# Shaping a minibinder for a DUF3806 domain-containing protein

The target was a DUF3806 domain-containing protein: MADNRAGEPRAEEMRARAAAFVAHVTARNRLPLDYSERSLRVVDFMVDGLRKGGADPDRARGTLVALGAYAGEVLVRRAGAVWVDCDASQRTCFGQPVAVRMPDGRVWNPLGKVRNRFETGAPEESLQLFYLRLHGRARRVAA

The starting design was a 79-residue minibinder: MKEDAVELFLFILEKAKKLSKKKNLTPEEIRKKLKKLAKKYRKKNSSHPSKPVDFLVDIFIDAYIKHIPFLIEFFLRKR

This is the structural model for those sequences.
């Protein structure tokens, strides 16, 4: 009997949700999620795979939330962000119940970023690129 | 010597994207090229002789070349 454990995401749950997803994915699928900035390209790949597979958004919701939790946790661990519960204005703006606040006070919506990439497939909706722009580590010279 | 799994994954991903754009390659030809490139990368970087390469290549072939919804089955079939 499978239970739907994807209740309303709360900020205090996000670290645990990311850890559970990492443990599941790395153990079963050997996909490398080590909380590094570059591992956000693995997230991009997973989102693209879900999209190319024609996943229904409602059926994929739990996995998309987990990918967003992982992406936000990378920012927490690498860029000093903190998880926050969204207030009413932020919920209207982001369409999500949780977000991360950067050290400079700006609020970022990793769950929404993942959903946008899933829905559009646009290369510019990259979780790695968004991390680099928020953290100020974007490359200035093309490789 | 240690293997950086993220770097190996990204190396293979970039090669798979380039190969998927070529019109005259069959999925099996692409698979062989990717496996050879992955082995060469690991040898150059003194990686351990682990076997995650075949799994990564299969995922890339399914996702980019065959358009098989492997990741959907994998993630949504939980429990």
């Amino acid at each position: 009997m499978a239970d739907n454990r994807a209740g309303e995401p709360r900020a205090e749950e996000m670290r645990a949700r990311a850890a559970a997803f990492v443990a599941h994915v790395t153990a079963r699928n050997r996909l490398p999620l080590d909380y590094s900035e570059r591992s956000l390209r693995v997230v991009d790949f997973m989102v693209d795979g879900l999209r190319k597979g024609g996943a229904d958004p409602d059926r994929a919701r739990g996995t998309l939330v987990a990918l967003g939790a992982y992406a936000g946790e990378v920012l927490v661990r690498r860029a000093g962000a903190v998880w926050v519960d969204c207030d009413a204005s932020q919920r209207t703006c982001f369409g999500q119940p949780v977000a991360v606040r950067m050290p400079d006070g700006r609020v970022w919506n990793p769950l929404g970023k993942v959903r946008n990439r899933f829905e559009t497939g646009a290369p510019e909706e990259s979780l790695q690129l968004f991390y680099l722009r928020l953290h100020g580590r974007a490359r200035r010279v093309a490789a | 010597m240690k293997e950086d799994a993220v770097e190996l994954f990204l190396f293979i991903l970039e090669k798979a994207k380039k190969l998927s754009k070529k019109k005259n390659l069959t999925p099996e030809e692409i698979r062989k090229k990717l496996k050879k490139l992955a082995k060469k990368y690991r040898k150059k970087n003194s990686s351990h002789p682990s076997k995650p390469v075949d799994f990564l290549v299969d995922i890339f072939i399914d996702a980019y070349i065959k358009h098989i919804p492997f990741l959907i089955e994998f993630f949504l079939r939980k429990r």

The site centered on target F45, within a hydrophobic stretch including L31, P32, V42, M46 and L50, bordered by R38 and R41. Binder helix 1 ran from target P32 past the arginines to F45, helix 3 leaned on that same ring, and helix 4 reached target M46 and L50. Nothing was assayed; all structures and effects on binding were model predictions.

## Target F45 and the N29–P32 loop

The first mutant, K17H/L71Y/R77H, was predicted to be strongly deleterious. Binder K17 had sat near the like charge of target R41, L71 had packed against target F45, and R77 had no stable partner. The mutant could not be placed reliably, so any relief of repulsion was apparently outweighed, perhaps by a poorly fitting tyrosine.

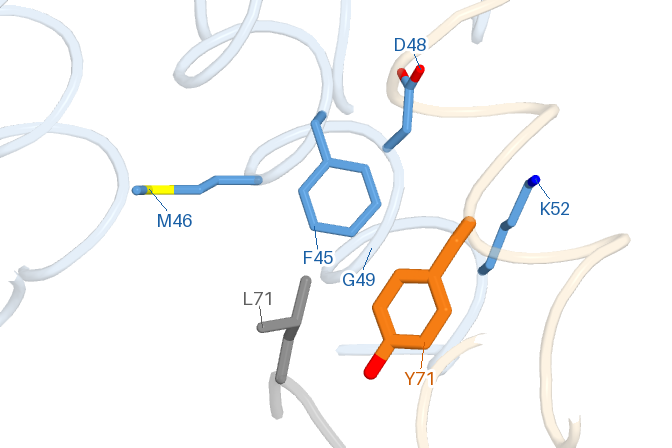
L71Y overlaid on the earlier pose, with the old side chain gray, the new one orange, and target residues including F45, M46 and G49 blue. These views use one predicted model apiece and draw its polar contacts as dashes; the text counts only contacts that most of the models share.

The calculation favored A5R/L13H, in helix 1, and this became the current lead. Binder A5 had touched only target P32; arginine kept that contact, reached target N29 and hydrogen-bonded to its backbone. Histidine lay against target F45, as leucine had. The new bond plausibly helped, although the pose shifted and neither mutation was tested alone.

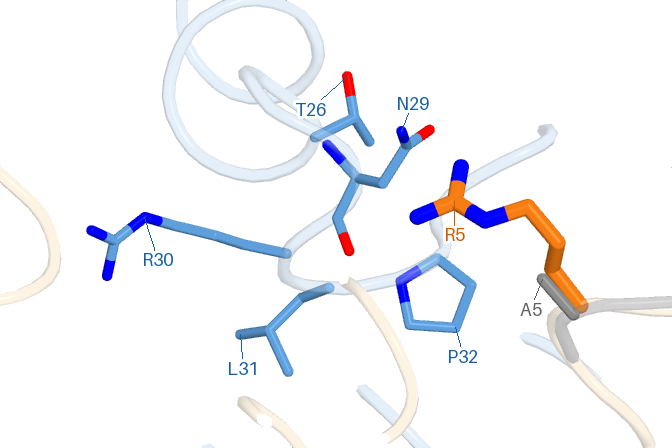
A5R beside target N29, R30 and P32.

L56S/P69R/F75A was expected to hurt badly. Binder F75 had nestled among target F21, M46, L50 and T63, whereas alanine, in a shifted pose, reached only target A55. The other mutations erased light contacts. Emptying that hydrophobic pocket probably contributed.

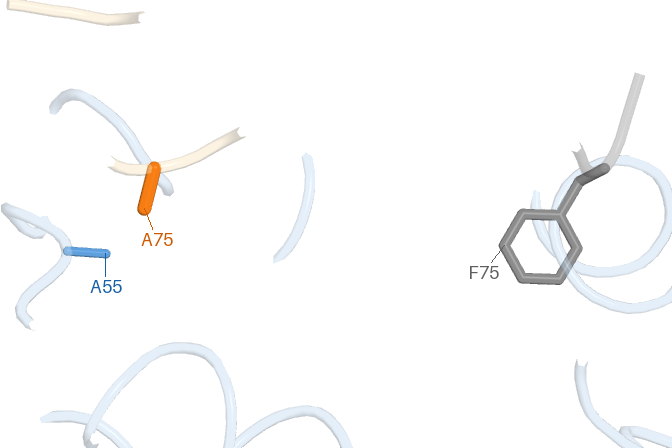
F75A near target A55, with the old binder overlaid on the new pose.

By the model, F9L/K51R/L56P was far less likely to bind. Binder F9 had spanned target L31, P32, V42 and F45, L56 had grazed target R30 and L31, and K51 had no regular partner. No dependable pose emerged. Losing the ring or disrupting helix 3 with proline could each explain that.

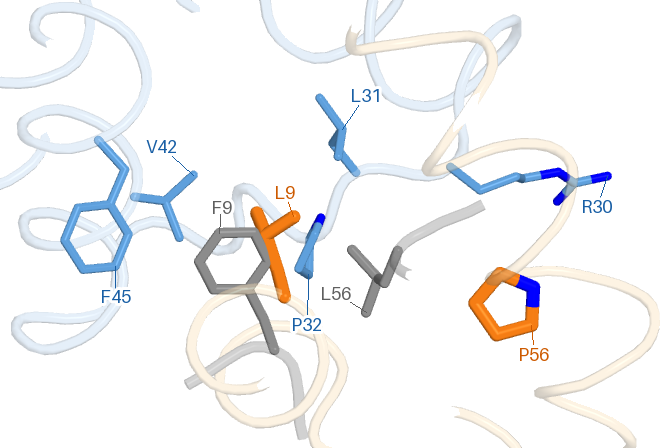
F9L and L56P with target R30, L31, P32, V42 and F45.

## Helix 4 and its neighbors

E28K/I72M/R77G was predicted to be beneficial, and all three mutations entered the current lead. Binder I72 had only brushed target L50; the longer, flexible methionine settled against both L50 and A55, the likeliest source of the gain. Binder position 28 stayed off the interface, and glycine gave up a faint contact with target H24.

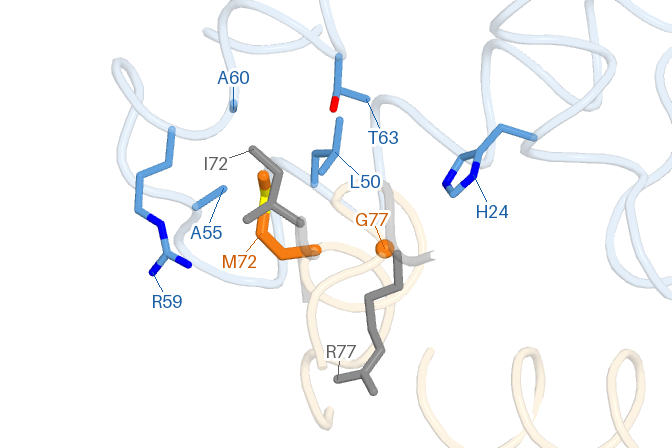
I72M and R77G with target H24, L50 and A55.

The calculation strongly disfavored L10Q/F74E/K78E. Binder L10 had rested on target R38 and R41, F74 on target V25 and R30, and K78 lightly on target R59. The model found no convincing placement. Glutamates might seem suited to arginine neighbors, but arginine also offers a nonpolar stem, and that packing was probably sacrificed.

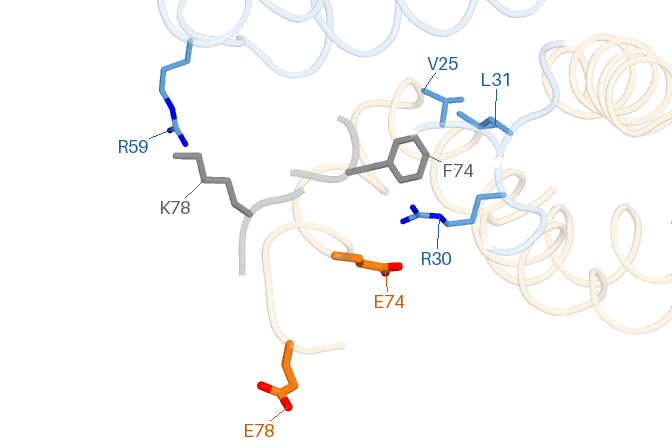
F74E and K78E overlaid on the earlier pose, near target V25, R30 and R59.

E14I/A63F/F74W was expected to hurt considerably. Isoleucine removed the salt bridge to target R41, and binder position 63 switched from target F45 to N29 and L31. Tryptophan formed hydrogen bonds to target R28 and N29, but these additions apparently could not repay the lost interactions.

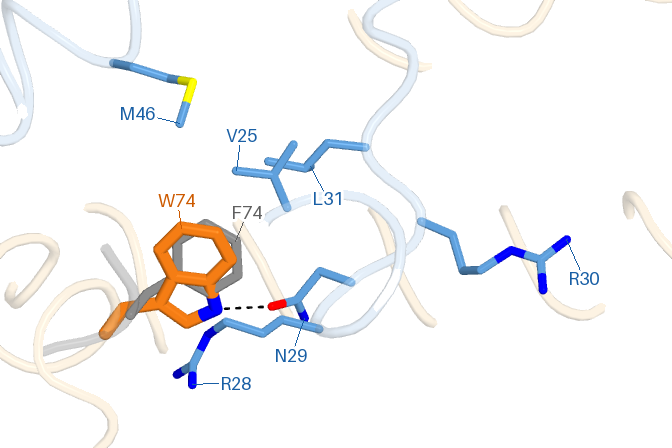
F74W among target V25, R28, N29 and L31.

K2S/I68F also came out as strongly deleterious in the prediction. Neither loop residue had consistently touched the target, and the mutant had no trustworthy pose, so the contacts left this result unexplained.

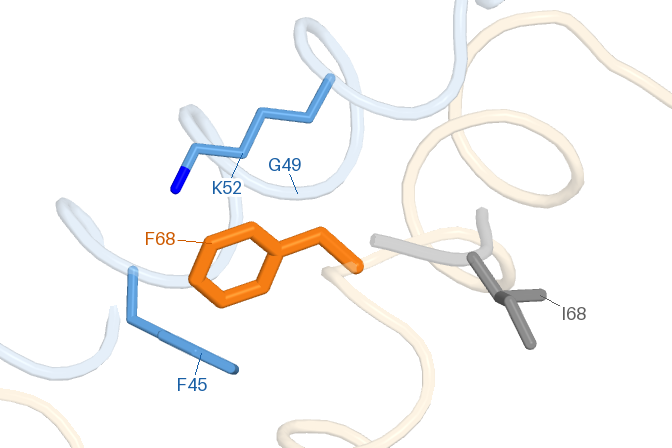
I68F overlaid on the earlier pose, near target F45, G49 and K52.

L71Q/L76I, in helix 4, was disfavored by the calculation. Binder L71 had covered target F45, M46 and G49, and glutamine held none of them. Isoleucine firmed up a marginal contact with target R59, seemingly too little to offset putting a polar amide at a hydrophobic surface.

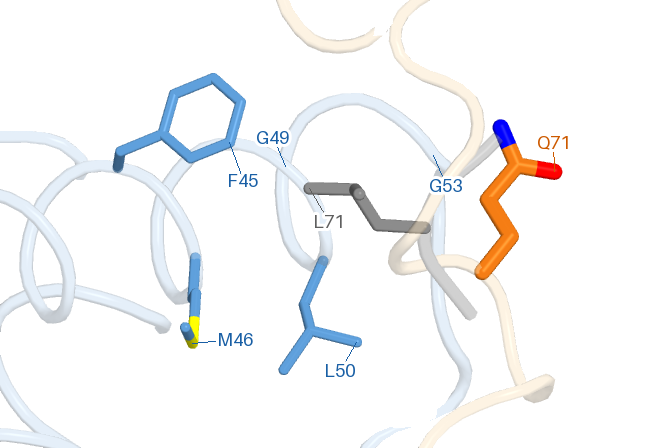
L71Q beside target F45, M46 and G49.

The model rated I59F/L71W/F75Q less likely to bind. In a shifted pose, binder F59 added target L31 to its F45 contact, but tryptophan left the patch around target F45 for L50. Glutamine merely skimmed target T63, so lost pocket packing was again a plausible cost.

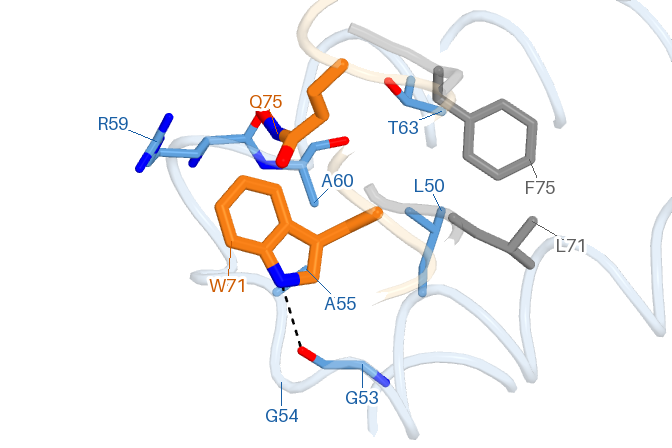
L71W and F75Q with target L50, A55 and T63.

## The face formed by helices 1 and 3

R5I/F55Y/M72D was predicted to be highly deleterious. Binder R5 had bonded to the backbone of target N29, F55 had lain against target R30 and L31, and M72 against target L50 and A55. The new pose was uncertain, but isoleucine's side chain cannot donate that bond, and aspartate probably suited the nonpolar patch poorly.

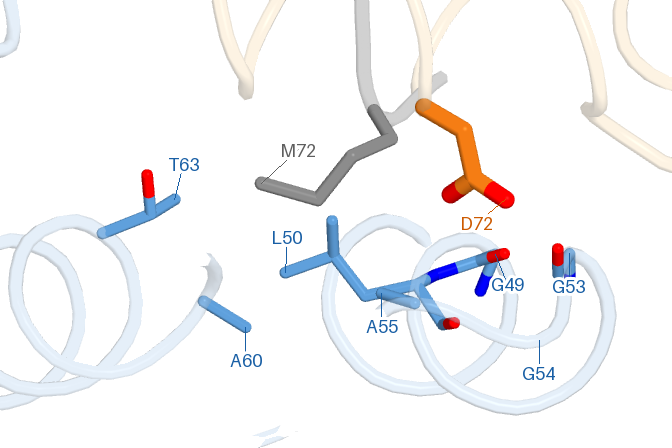
M72D near target L50, G53 and A55.

H13Q/I59L was predicted to be neutral and was not kept. Leucine preserved isoleucine's contact with target F45, while glutamine loosened histidine's. As the pose moved, binder Y64 and F70 reached target F45, but binder E14 lost its salt bridge and F75 some pocket packing. Gains and losses may have canceled.

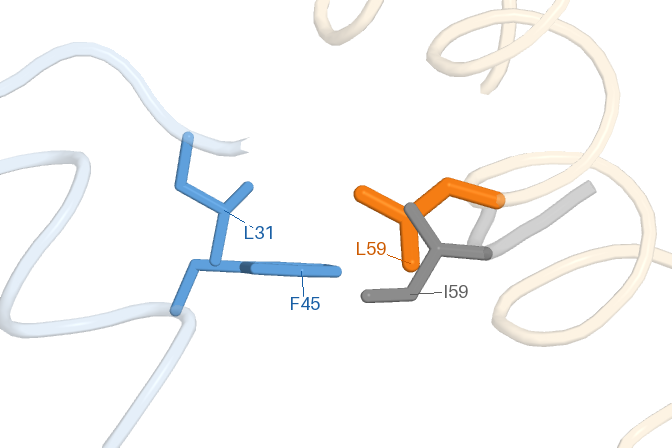
I59L with target L31 and F45.

L10A/L56V/F60I was heavily disfavored by the calculation. All three side chains shrank: binder L10 had met target R38 and R41, L56 had grazed target R30 and L31, and F60 had met target F45. No reliable pose remained, suggesting that too much packing had been removed.

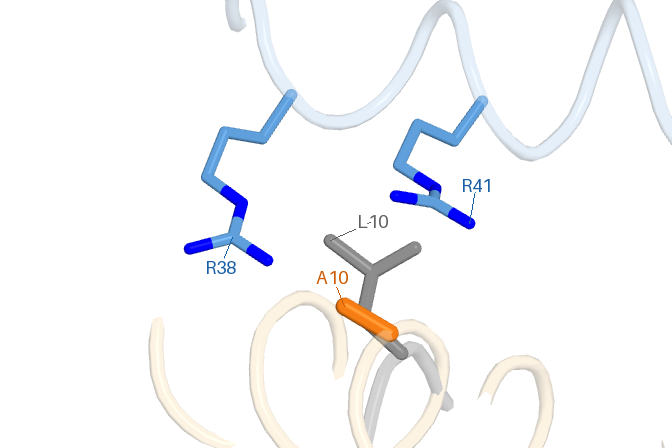
L10A beside target R38 and R41.

F9Y/L56M/F74Y was expected to hurt severely. Binder Y9 lost target L31, and Y74 left target V25 and R30 for a glancing contact with H24. Methionine engaged target R30 and P32, but binder E14's salt bridge disappeared. The added hydroxyls may have been awkward in these largely nonpolar contacts.

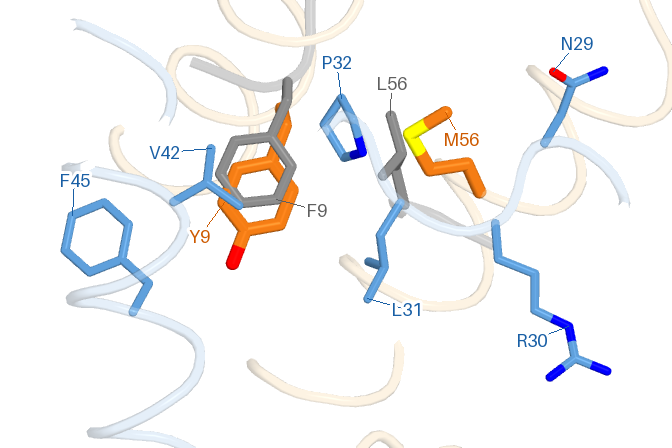
F9Y and L56M with target R30, L31, P32 and F45.

With L10F/K51R/I59V, the model found binding far less likely. Phenylalanine reached target V42 and F45 but left R38, valine lost target F45, and binder position 51 remained unengaged. The pose shifted, rearranging salt bridges and separating binder F9 from target V42. The new ring may have crowded its neighbor.

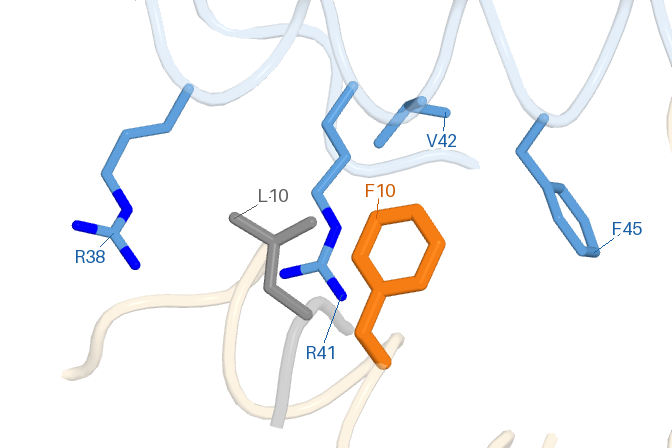
L10F among target R38, R41, V42 and F45.

## The M46–L50 pocket and the rim

K2S/L8F/F75L was expected to help and became the current lead. Binder positions 2 and 8 had no lasting target contacts before or after. Leucine kept target M46 and L50 while releasing F21, V25 and T63, and binder L76 gained target A60. A smaller hydrophobe may have let helix 4 settle better, though its effect was not isolated. Tolerance of K2S here also cast suspicion on I68F in the earlier pair.

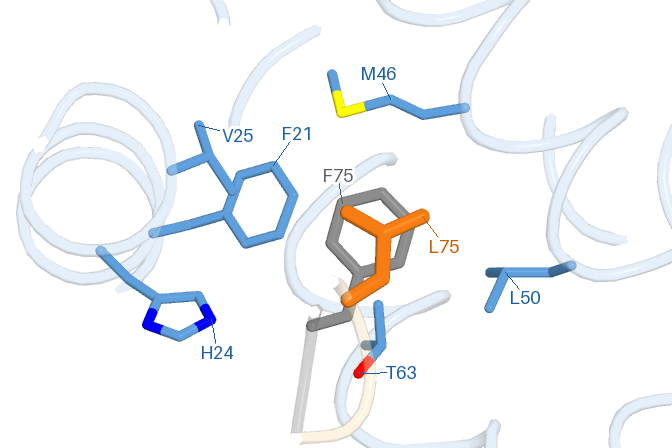
F75L with target F21, V25, M46, L50 and T63.

The calculation was indifferent to E14D/K22R/R79Q, leaving the current lead unchanged. The shorter aspartate retained the salt bridge to target R41, and both loop positions stayed unengaged. Charge seemed to matter more than reach at binder position 14.

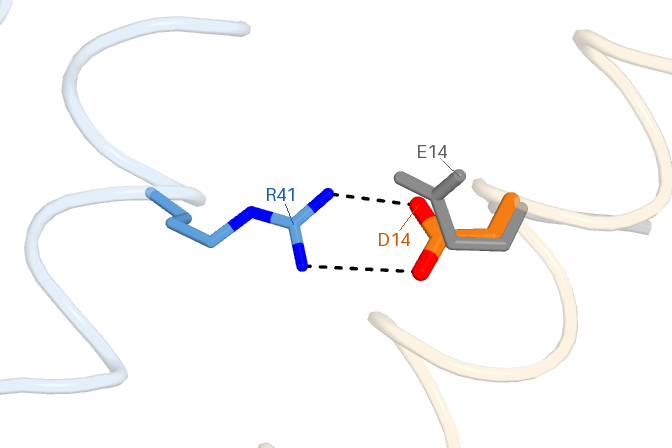
E14D beside target R41.

F74M/L75M/R79A was predicted to be strongly deleterious. Binder M74 kept target R30 and L31 but lost V25, M75 retained leucine's partners, and position 79 remained free. Backbone hydrogen bonds appeared to target H24 and T63, while binder R5, V6 and P69 lost some packing. Removing the ring may have been costly, but the contacts did not clearly explain so large a drop.

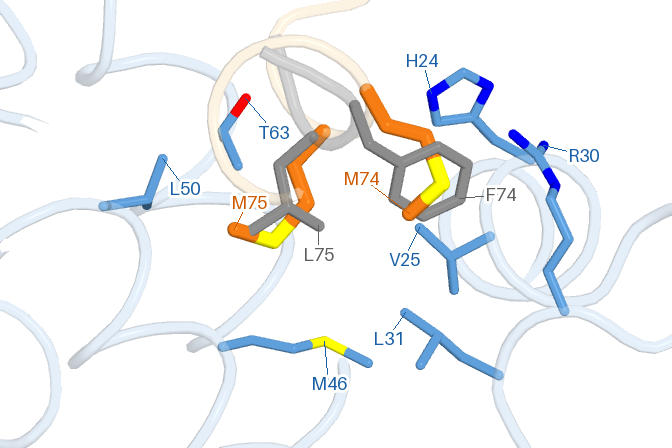
F74M and L75M with target H24, V25, M46, L50 and T63.

## The whole interface

The best design combined K2S, A5R, L8F, L13H, E28K, I72M, F75L and R77G. It had a confidently modelled interface and was predicted to be far more likely to bind than the start.

Its sequence was: MSEDRVEFFLFIHEKAKKLSKKKNLTPKEIRKKLKKLAKKYRKKNSSHPSKPVDFLVDIFIDAYIKHIPFLMEFLLGKR

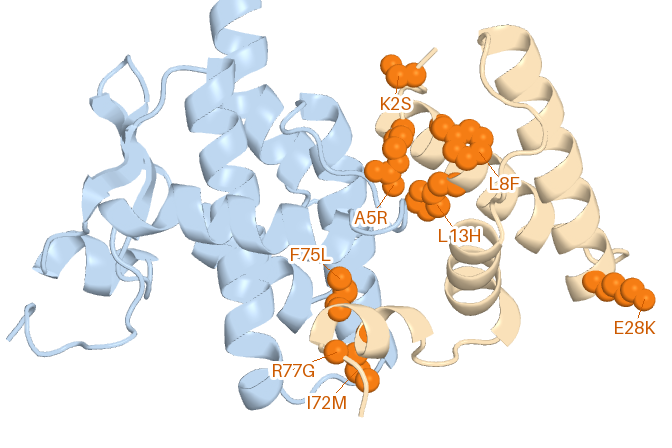
The final complex, with the target pale blue, the binder pale orange, and side chains differing from the start as orange spheres.

The predictions favored broad hydrophobic coverage of target F45, supplied by binder F9, I59, F60, A63 and L71, with H13 alongside. Around target M46 and L50, they favored leucine at binder position 75 and methionine at 72. Binder F55 and F74 covered target R30 and L31, and L10 lay along target R38 and R41. At the rim, the favored design had R5 bonding to the backbone of target N29, E7 pairing with target R38, and an acid at position 14 facing target R41.

Because mutations came in groups, individual preferences remained inferences. Still, every mutant that replaced binder F9, L10, L56, L71 or F74 was disfavored, even when it added hydrogen bonds. The predictions argued against polar or tiny side chains in helix 4's hydrophobic contacts and against extra bulk at positions 10, 71 and 74, favoring closely fitted nonpolar packing with complementary charges at its edge.